# A nanobody at the surface of a bacterial prolyl isomerase

This site on a bacterial peptidyl-prolyl cis-trans isomerase posed a problem of mixed chemistry. Aromatic and aliphatic side chains lay among loops rich in proline, histidine and glycine, so a binder had to cover nonpolar surface without leaving polar groups buried and unpaired. Changes to a nanobody were tried in turn, each on the best-ranked version so far, called the working design. All structures and outcomes here were predicted by modelling, and none was tested experimentally.

Target sequence: MPKVIGFNYTLTNSNNEVLDTSSEHGPLLFLEGVGQIIPGLEEKVIGMAVGEKAKIDVAAADAYGNKNDELIIKVQKSQFPADAQLNIGDVFQVNQDQGLPPFTIVELQGEEVTLDGNHPLAGQDLTFDIEITEVREATDEEVAHGHAHGVGGVQH

Starting nanobody: EVQLVESGGGLVQAGGSLRLFCAASGFKSGFSRTAWLRQAPGKRREWVADILGMGITRYADSVKDRFTISRDNAKNTVSLQMNSLKPEDTAIYFCARVEYTPVPDGSGDLKPIVYWGQGTQVTVSS

Structure prediction before any mutation:
């Protein structure tokens, strides 16, 4: 019988920078066993009881993945509009056929601009400080839809 | 079948506000990245803001401090609150959802798949 598990969390990277916290948008709910959350977190959370706390380290390969070098490209500043202001962290749509993600400027070196199309958290080891808020059996609707419903979940 | 539907566009006077909504259906993951982009007539599509699966928000410099992206996980909806609107903000606004899928070679690399909405028109008059 699959369960729905809810938890509060604070997410940090290896530099102890806070990346996200549930305090601003409520607990995250997930249906176990369907890949709704990253596997490295799920395997640690399954079996925990309401009120239980854990600090869970997740390597990049088990979190949002390693960076895909094919999504790191170098272009010339001349390929941008002449009036464009280019800053590290700026995001651009490179391909209008809608097959590629938006790219982020990650390096400026002379006339060369390095763009990165990876998930913003790809390549980062993550730490979750969590507290379990809910453990219950999934409803037939949740099982049929493949995700948790309610606060911190998805509704149809 | 996955679907993104934008709403909330319209005509507004400069200095006014609008709230756009992007409703997603049929997506499995709760950790997806959702972005807003816009395209003014005759211009290339430009990124406006995004919200990552864990709630981290990022903004283009041109809209920073005026626009706020937020997510309602219960409704699977991402919204864009647009304040202090300028004629330069006139565009068709699109939401895009990026799903990341592991490549089947054991590397831990991800392959992005981008889903787009049909767009909603925002017109800001002087």
């Amino acid at each position: 019988m699959p369960k729905v598990i809810g938890f509060n969390y604070t997410l940090t990277n290896s530099n102890n920078e806070v990346l996200d916290t549930s305090s601003e948008h409520g607990p995250l709910l997930f249906l176990e066993g369907v890949g709704q959350i990253i596997p490295g977190l799920e395997e640690k959370v399954i079996g925990m009881a309401v009120g239980e706390k854990a600090k869970i380290d997740v390597a990049a390969a088990d979190a949002y993945g390693n960076k895909n070098d094919e999504l790191i490209i170098k272009v010339q500043k001349s390929q941008f509009p002449a009036d464009a202001q280019l800053n590290i962290g700026d995001v651009f749509q490179v391909n209008q056929d809608q097959g590629l993600p938006p790219f982020t400027i990650v390096e400026l070196q002379g006339e060369e601009v390095t763009l990165d199309g990876n998930h913003p958290l790809a390549g980062q080891d993550l730490t979750f400080d969590i507290e379990i808020t809910e453990v219950r059996e999934a409803t037939d609707e949740e099982v049929a839809h493949g995700h948790a419903h309610g606060v911190g979940g998805v509704q149809h | 079948e996955v679907q993104l539907v934008e709403s909330g566009g319209g005509l507004v006077q400069a200095g006014g506000s609008l709230r756009l909504f992007c409703a997603a259906s049929g997506f499995k993951s709760g950790f997806s990245r959702t972005a807003w982009l816009r395209q003014a007539p005759g211009k290339r599509r430009e990124w406006v803001a995004d919200i990552l699966g864990m709630g981290i928000t990022r903004y283009a410099d041109s809209v920073k401090d005026r626009f706020t992206i937020s997510r309602d996980n219960a409704k699977n909806t991402v919204s864009l609150q647009m304040n202090s609107l300028k004629p330069e903000d006139t565009a068709i606004y699109f939401c895009a959802r990026v799903e990341y899928t592991p490549v089947p070679d054991g590397s831990g690399d991800l392959k992005p798949i981008v889903y787009w909405g049909q767009g909603t028109q925002v017109t800001v008059s002087s």

Numbering runs sequentially along each chain and follows no antibody scheme.

## CDR1 and the target's Pro120 loop

The first mutant, R33W, replaced a CDR1 arginine that rested against target Pro120. It ranked worse than the start. No reliable bound arrangement emerged, so a poor fit for the rigid indole ring was only a possibility.

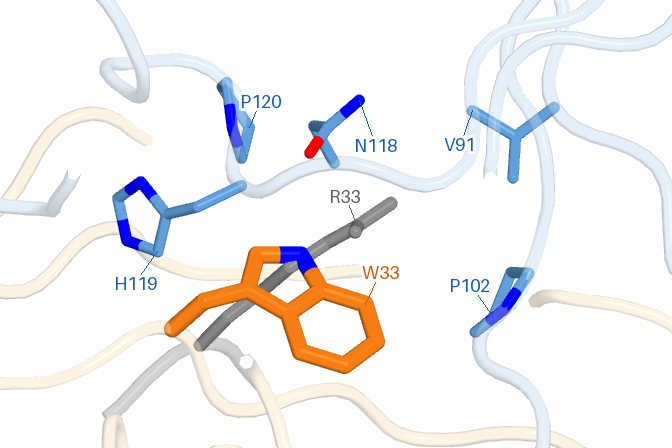
R33W is shown with the old side chain in gray, the new one in orange, and target residues including Asn118, His119 and Pro120 in blue. Only one of the repeated predictions is pictured each time, with dashes for its possible hydrogen bonds; the text counts only contacts that most of the models share.

The next mutant combined S29V in CDR1 with S107R in CDR3. Binder Ser29 had grazed target Gln36, while Ser107 made a backbone hydrogen bond to target Asn66. Predicted affinity fell. The complex was too uncertain to show which change was responsible, and neither was kept.

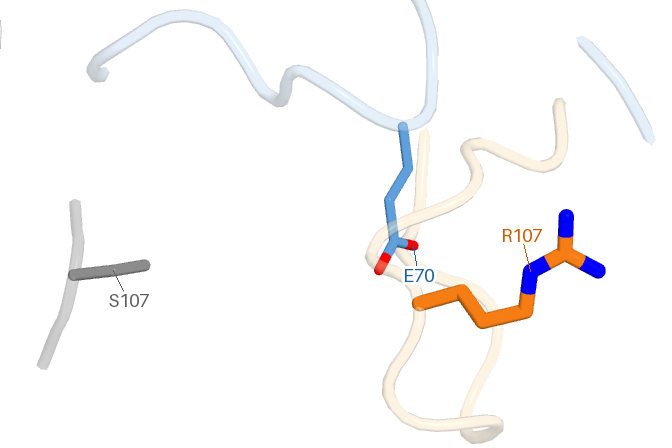
S107R is overlaid on the working design's pose beside target Glu70.

R33E reversed the charge of the binder side chain lying against target Pro120. This mutant underperformed in silico, and its placement on the target was unresolved. A need for positive charge was one possible reading, although glutamate is also shorter than arginine.

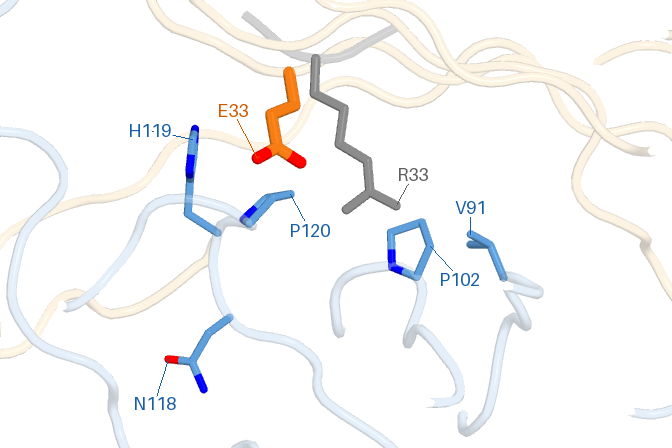
R33E is shown near target Val91, His119 and Pro120.

R33K kept the positive charge beside target Pro120 but exchanged the flat guanidinium group for an amine. Predicted binding was weaker, again without a dependable pose. Charge alone therefore seemed insufficient here, and the start remained the working design.

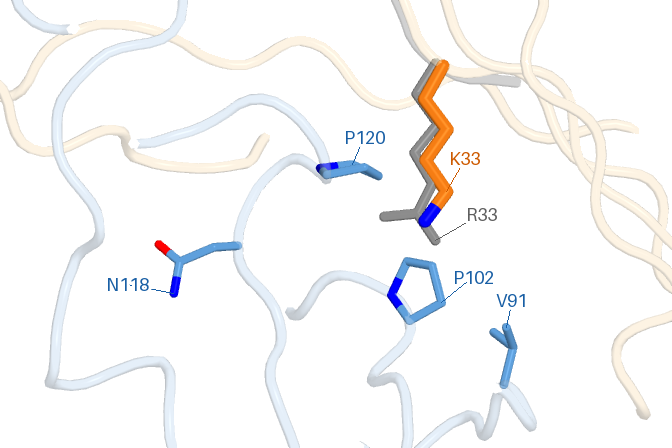
R33K is shown near target Val91, Asn118 and Pro120.

## CDR2 and the patch around target Tyr9 and Tyr64

R33L was paired with M54F. Binder Arg33 had touched target Pro120, and Met54 had packed against target Tyr9, Tyr64 and Phe128, with a backbone hydrogen bond to Tyr9. The pair ranked better and became the working design. Leu33 made no consistent contact, whereas Phe54 lay among target Tyr9, Leu28, Ile37, Leu41 and Phe128. The ring may have filled this hydrophobic patch more completely, but its contribution could not be separated from that of replacing the arginine.

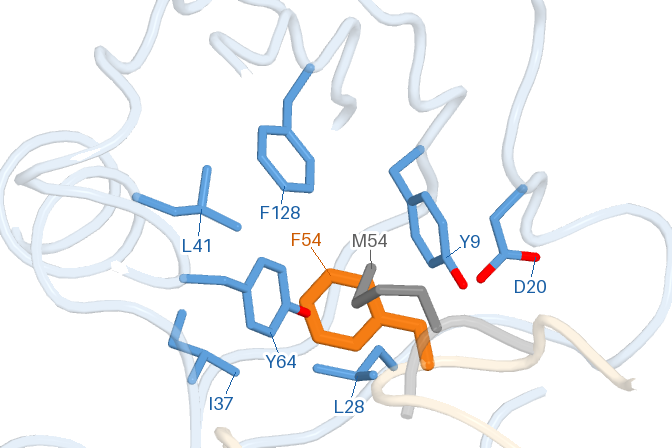
M54F is shown among target Tyr9, Leu28, Ile37, Leu41 and Phe128.

G53D added a side chain to a CDR2 glycine that only brushed target Tyr64 and His119. Predicted affinity rose, and the change was carried forward. Asp53 packed against Tyr64 and hydrogen-bonded to it, while binder framework residue Asn73 gained a backbone hydrogen bond to target His147. A carboxylate is a good partner for a tyrosine hydroxyl, which plausibly explained some of the gain.

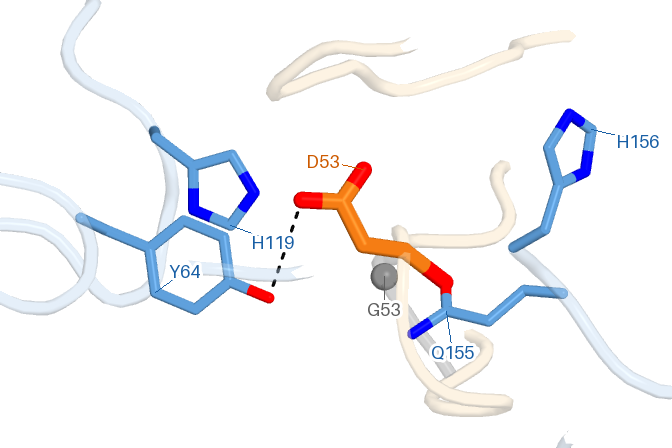
G53D is shown with target Tyr64, His119, Gln155 and His156.

## CDR3 and the loops bearing target Pro101 and His119

G55A and Y100G were made together. Gly55 in CDR2 had lightly touched target Tyr9, Asp20 and His25, and Tyr100 in CDR3 had lain against target Asn118 and His119. The mutant ranked far worse and could not be placed with confidence. Losing the ring, loosening CDR3 or crowding position 55 could each have contributed.

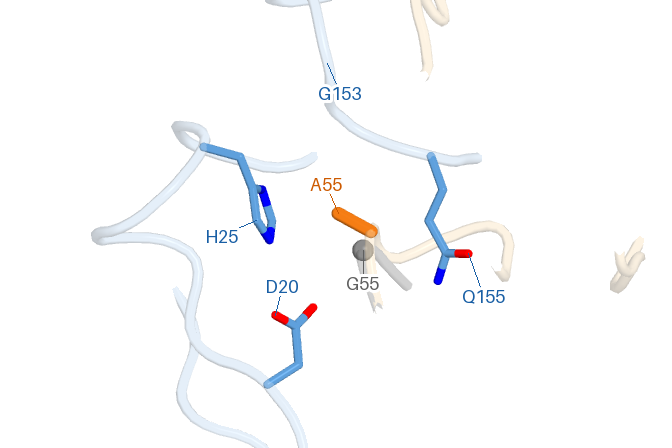
G55A is overlaid on the working design's pose near target Asp20 and His25.

Y100A alone removed the binder ring that covered target Asn118 and His119, leaving a methyl group. Predicted affinity fell sharply, with no trustworthy complex to inspect. Since Gly55 was intact, removing the tyrosine was enough for a large loss, probably because alanine could not provide the same broad packing surface.

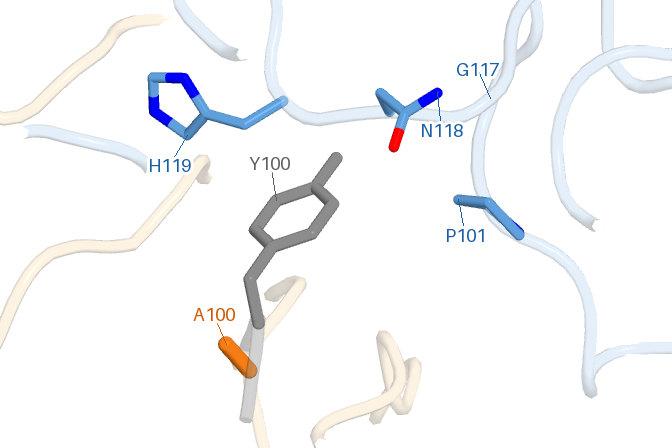
Y100A is overlaid on the working design's pose beside target Gly117, Asn118 and His119.

V98L lengthened a CDR3 side chain that sat against target Pro101. Predicted binding was much weaker, so valine stayed. Leu98 reached both Pro101 and Pro102, but binder Val114 lost its packing against target Leu100 and Pro101, and binder Asn73 lost its bond to target His147. The extra bulk may have displaced its neighbours, buying a local contact at a greater cost elsewhere.

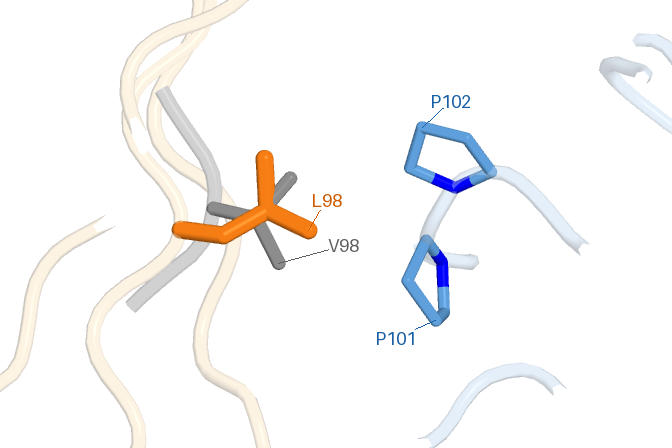
V98L is shown against target Pro101 and Pro102.

## The CDR loops around target Tyr64, His119 and Pro120

F31I came with D53G, which restored the original glycine. Binder Phe31 had contacted target Ile38, Pro39 and Tyr64, and Asp53 had hydrogen-bonded to that same tyrosine. This mutant outperformed the working design in silico and replaced it. Ile31 packed against target Tyr64 and His119, binder Ser32 gained a backbone hydrogen bond to His119, and Gly53 only skimmed Tyr64.

The new design differed from the earlier R33L and M54F mutant by F31I alone, which supported a benefit from isoleucine. Its smaller side chain perhaps let CDR1 settle against His119. Whether removing Asp53 helped or hurt alongside it remained unknown.

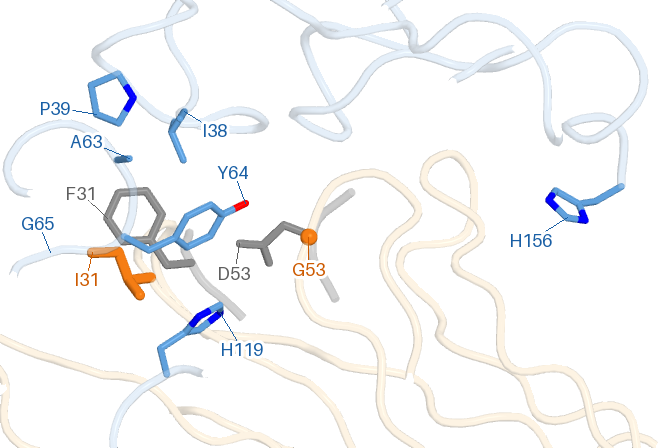
F31I and D53G are shown with target Ile38, Pro39, Tyr64 and His119.

Y100T and L110R both altered CDR3. In the working design, Tyr100 hydrogen-bonded to the backbone of target Gly117 besides covering Asn118 and His119, and binder Leu110 made a backbone hydrogen bond to target Asn68. Predicted affinity fell steeply, and no clear binding mode emerged. Threonine retains a hydroxyl but lacks tyrosine's reach and ring, a likely handicap given Y100A, although the arginine may also have hurt.

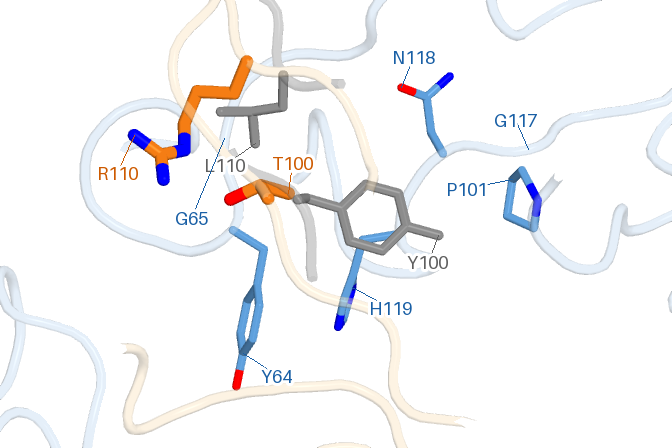
L110R and Y100T are overlaid on the working design's pose near target Tyr64, Gly117, Asn118 and His119.

R58I replaced a CDR2 arginine that hydrogen-bonded to target Thr104 and leaned on Pro120. It ranked far worse and was dropped. Its contacts could not be assigned reliably, but a short, branched hydrocarbon cannot make arginine's side-chain hydrogen bonds, and that loss offered a reasonable explanation.

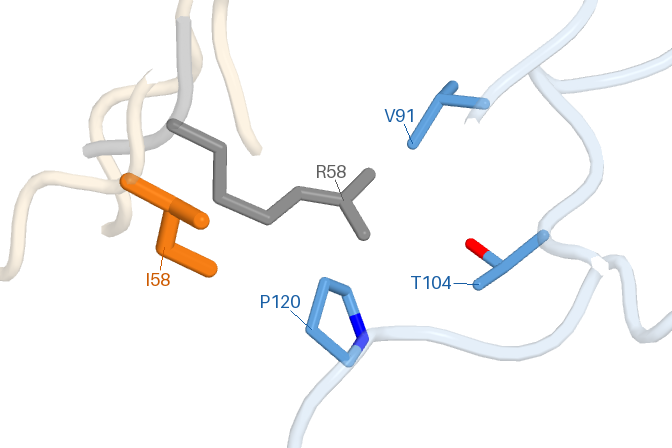
R58I is shown with target Val91, Thr104 and Pro120.

## CDR1, CDR2 and the strand bearing target Asp20

Another mutant combined S32Y, F54M and I56G. Binder Ser32 had made its backbone bond to target His119, Phe54 had occupied the hydrophobic patch, and Ile56 had touched target Leu19, Asp20 and Leu121. Predicted binding was stronger, and all three changes entered the working design. Tyr32 kept the backbone bond, Met54 packed against target Tyr9, Leu28 and Phe128, and Gly56 made only glancing contact with Leu19 and Asp20.

The nanobody also shifted on the target. Its Phe27 met target His147, its Leu52 met target Leu121, and its Gly30 formed a backbone-to-backbone hydrogen bond with target Gly35. In exchange, binder Ser29, Arg58 and Val114 lost their packing against target Gly35, Pro120 and Pro101, respectively. Removing bulk at position 56 may have allowed this movement, but no single change could be credited.

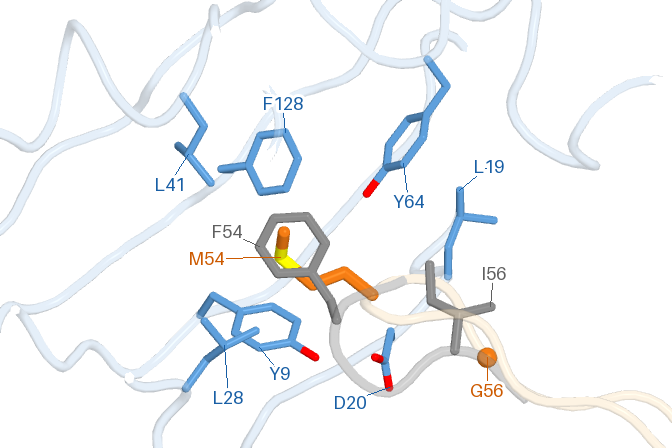
F54M and I56G are shown with target Tyr9, Leu19, Asp20, Leu28 and Phe128.

I31A and I51K exchanged two binder isoleucines. Ile31 had rested on target Tyr64 and His119, while Ile51 scarcely reached target His25. The mutant underperformed by a wide margin in silico, leaving its bound geometry uncertain. Alanine may have given up useful packing, or lysine may have disturbed the base of CDR2 by putting charge in a normally hydrophobic position.

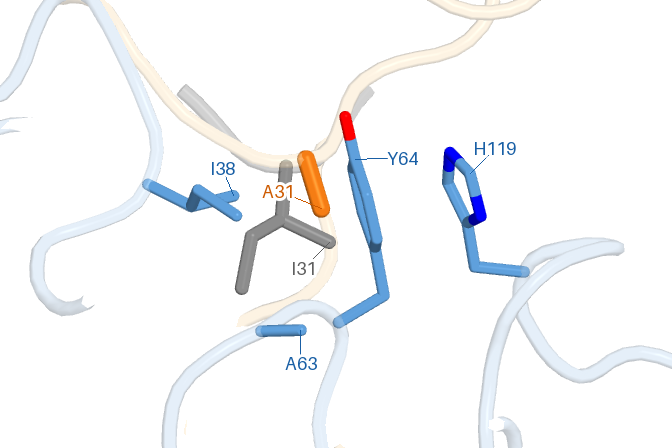
I31A is overlaid on the working design's pose near target Tyr64 and His119.

I31T, G56R and Y100S changed a residue in each CDR. Ile31 had contacted target Tyr64 and His119, Gly56 had grazed target Leu19 and Asp20, and Tyr100 had engaged target Gly117 through His119. Predicted binding was far weaker, and no convincing pose was found. The result agreed with the other losses of Tyr100, though a polar residue at 31 or a bulky one at 56 could have added to the cost.

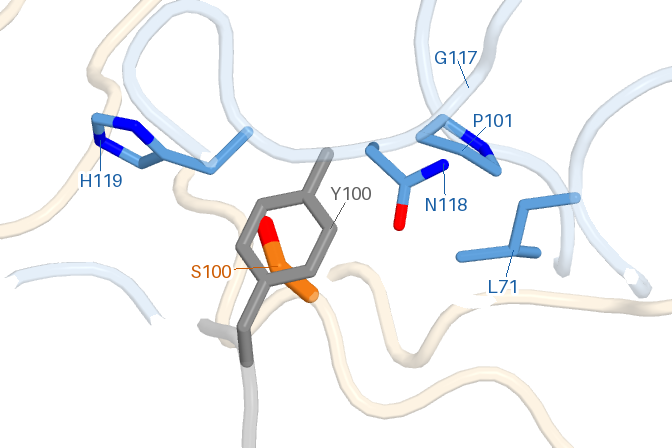
Y100S is overlaid on the working design's pose beside target Gly117, Asn118 and His119.

## The whole interface

The best design was the one produced by S32Y, F54M and I56G. It ranked far better than the start, and its interface was predicted with confidence. Because positions 53 and 54 had returned to their original residues, its net changes were F31I, S32Y, R33L and I56G.

Final nanobody: EVQLVESGGGLVQAGGSLRLFCAASGFKSGIYLTAWLRQAPGKRREWVADILGMGGTRYADSVKDRFTISRDNAKNTVSLQMNSLKPEDTAIYFCARVEYTPVPDGSGDLKPIVYWGQGTQVTVSS

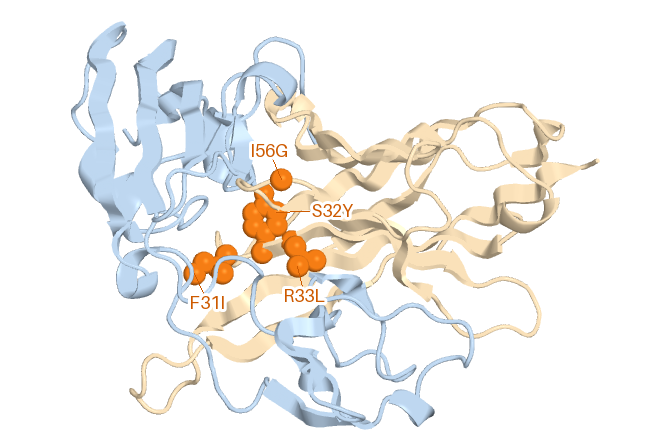
The final complex is shown with the target in pale blue, the binder in pale orange, and side chains that differ from the start as orange spheres.

The predictions favored a binder that surrounded the target loop from Gly117 to Leu121 with nonpolar packing and well-placed hydrogen bonds. The clearest preferences were for tyrosine at binder position 100, offering that loop both a ring and a hydroxyl; arginine at 58, reaching target Thr104; compact valine at 98, against target Pro101; and isoleucine at 31, against target Tyr64 and His119.

Support was less direct for binder Leu33, which finally rested on target Pro120, and for Tyr32 and Gly56, since each arrived with other changes. The patch around target Tyr9 accepted methionine or phenylalanine at binder position 54. The modelled interface also drew on the framework, including a salt bridge from binder Arg71 to target Asp20 that no mutant probed.

The predictions argued against shrinking Tyr100, lengthening Val98 to leucine, replacing Arg58 with isoleucine, or putting tryptophan, glutamate or lysine at position 33. They favored side chains sized to fit their own patch of target while leaving room for the neighbouring loops.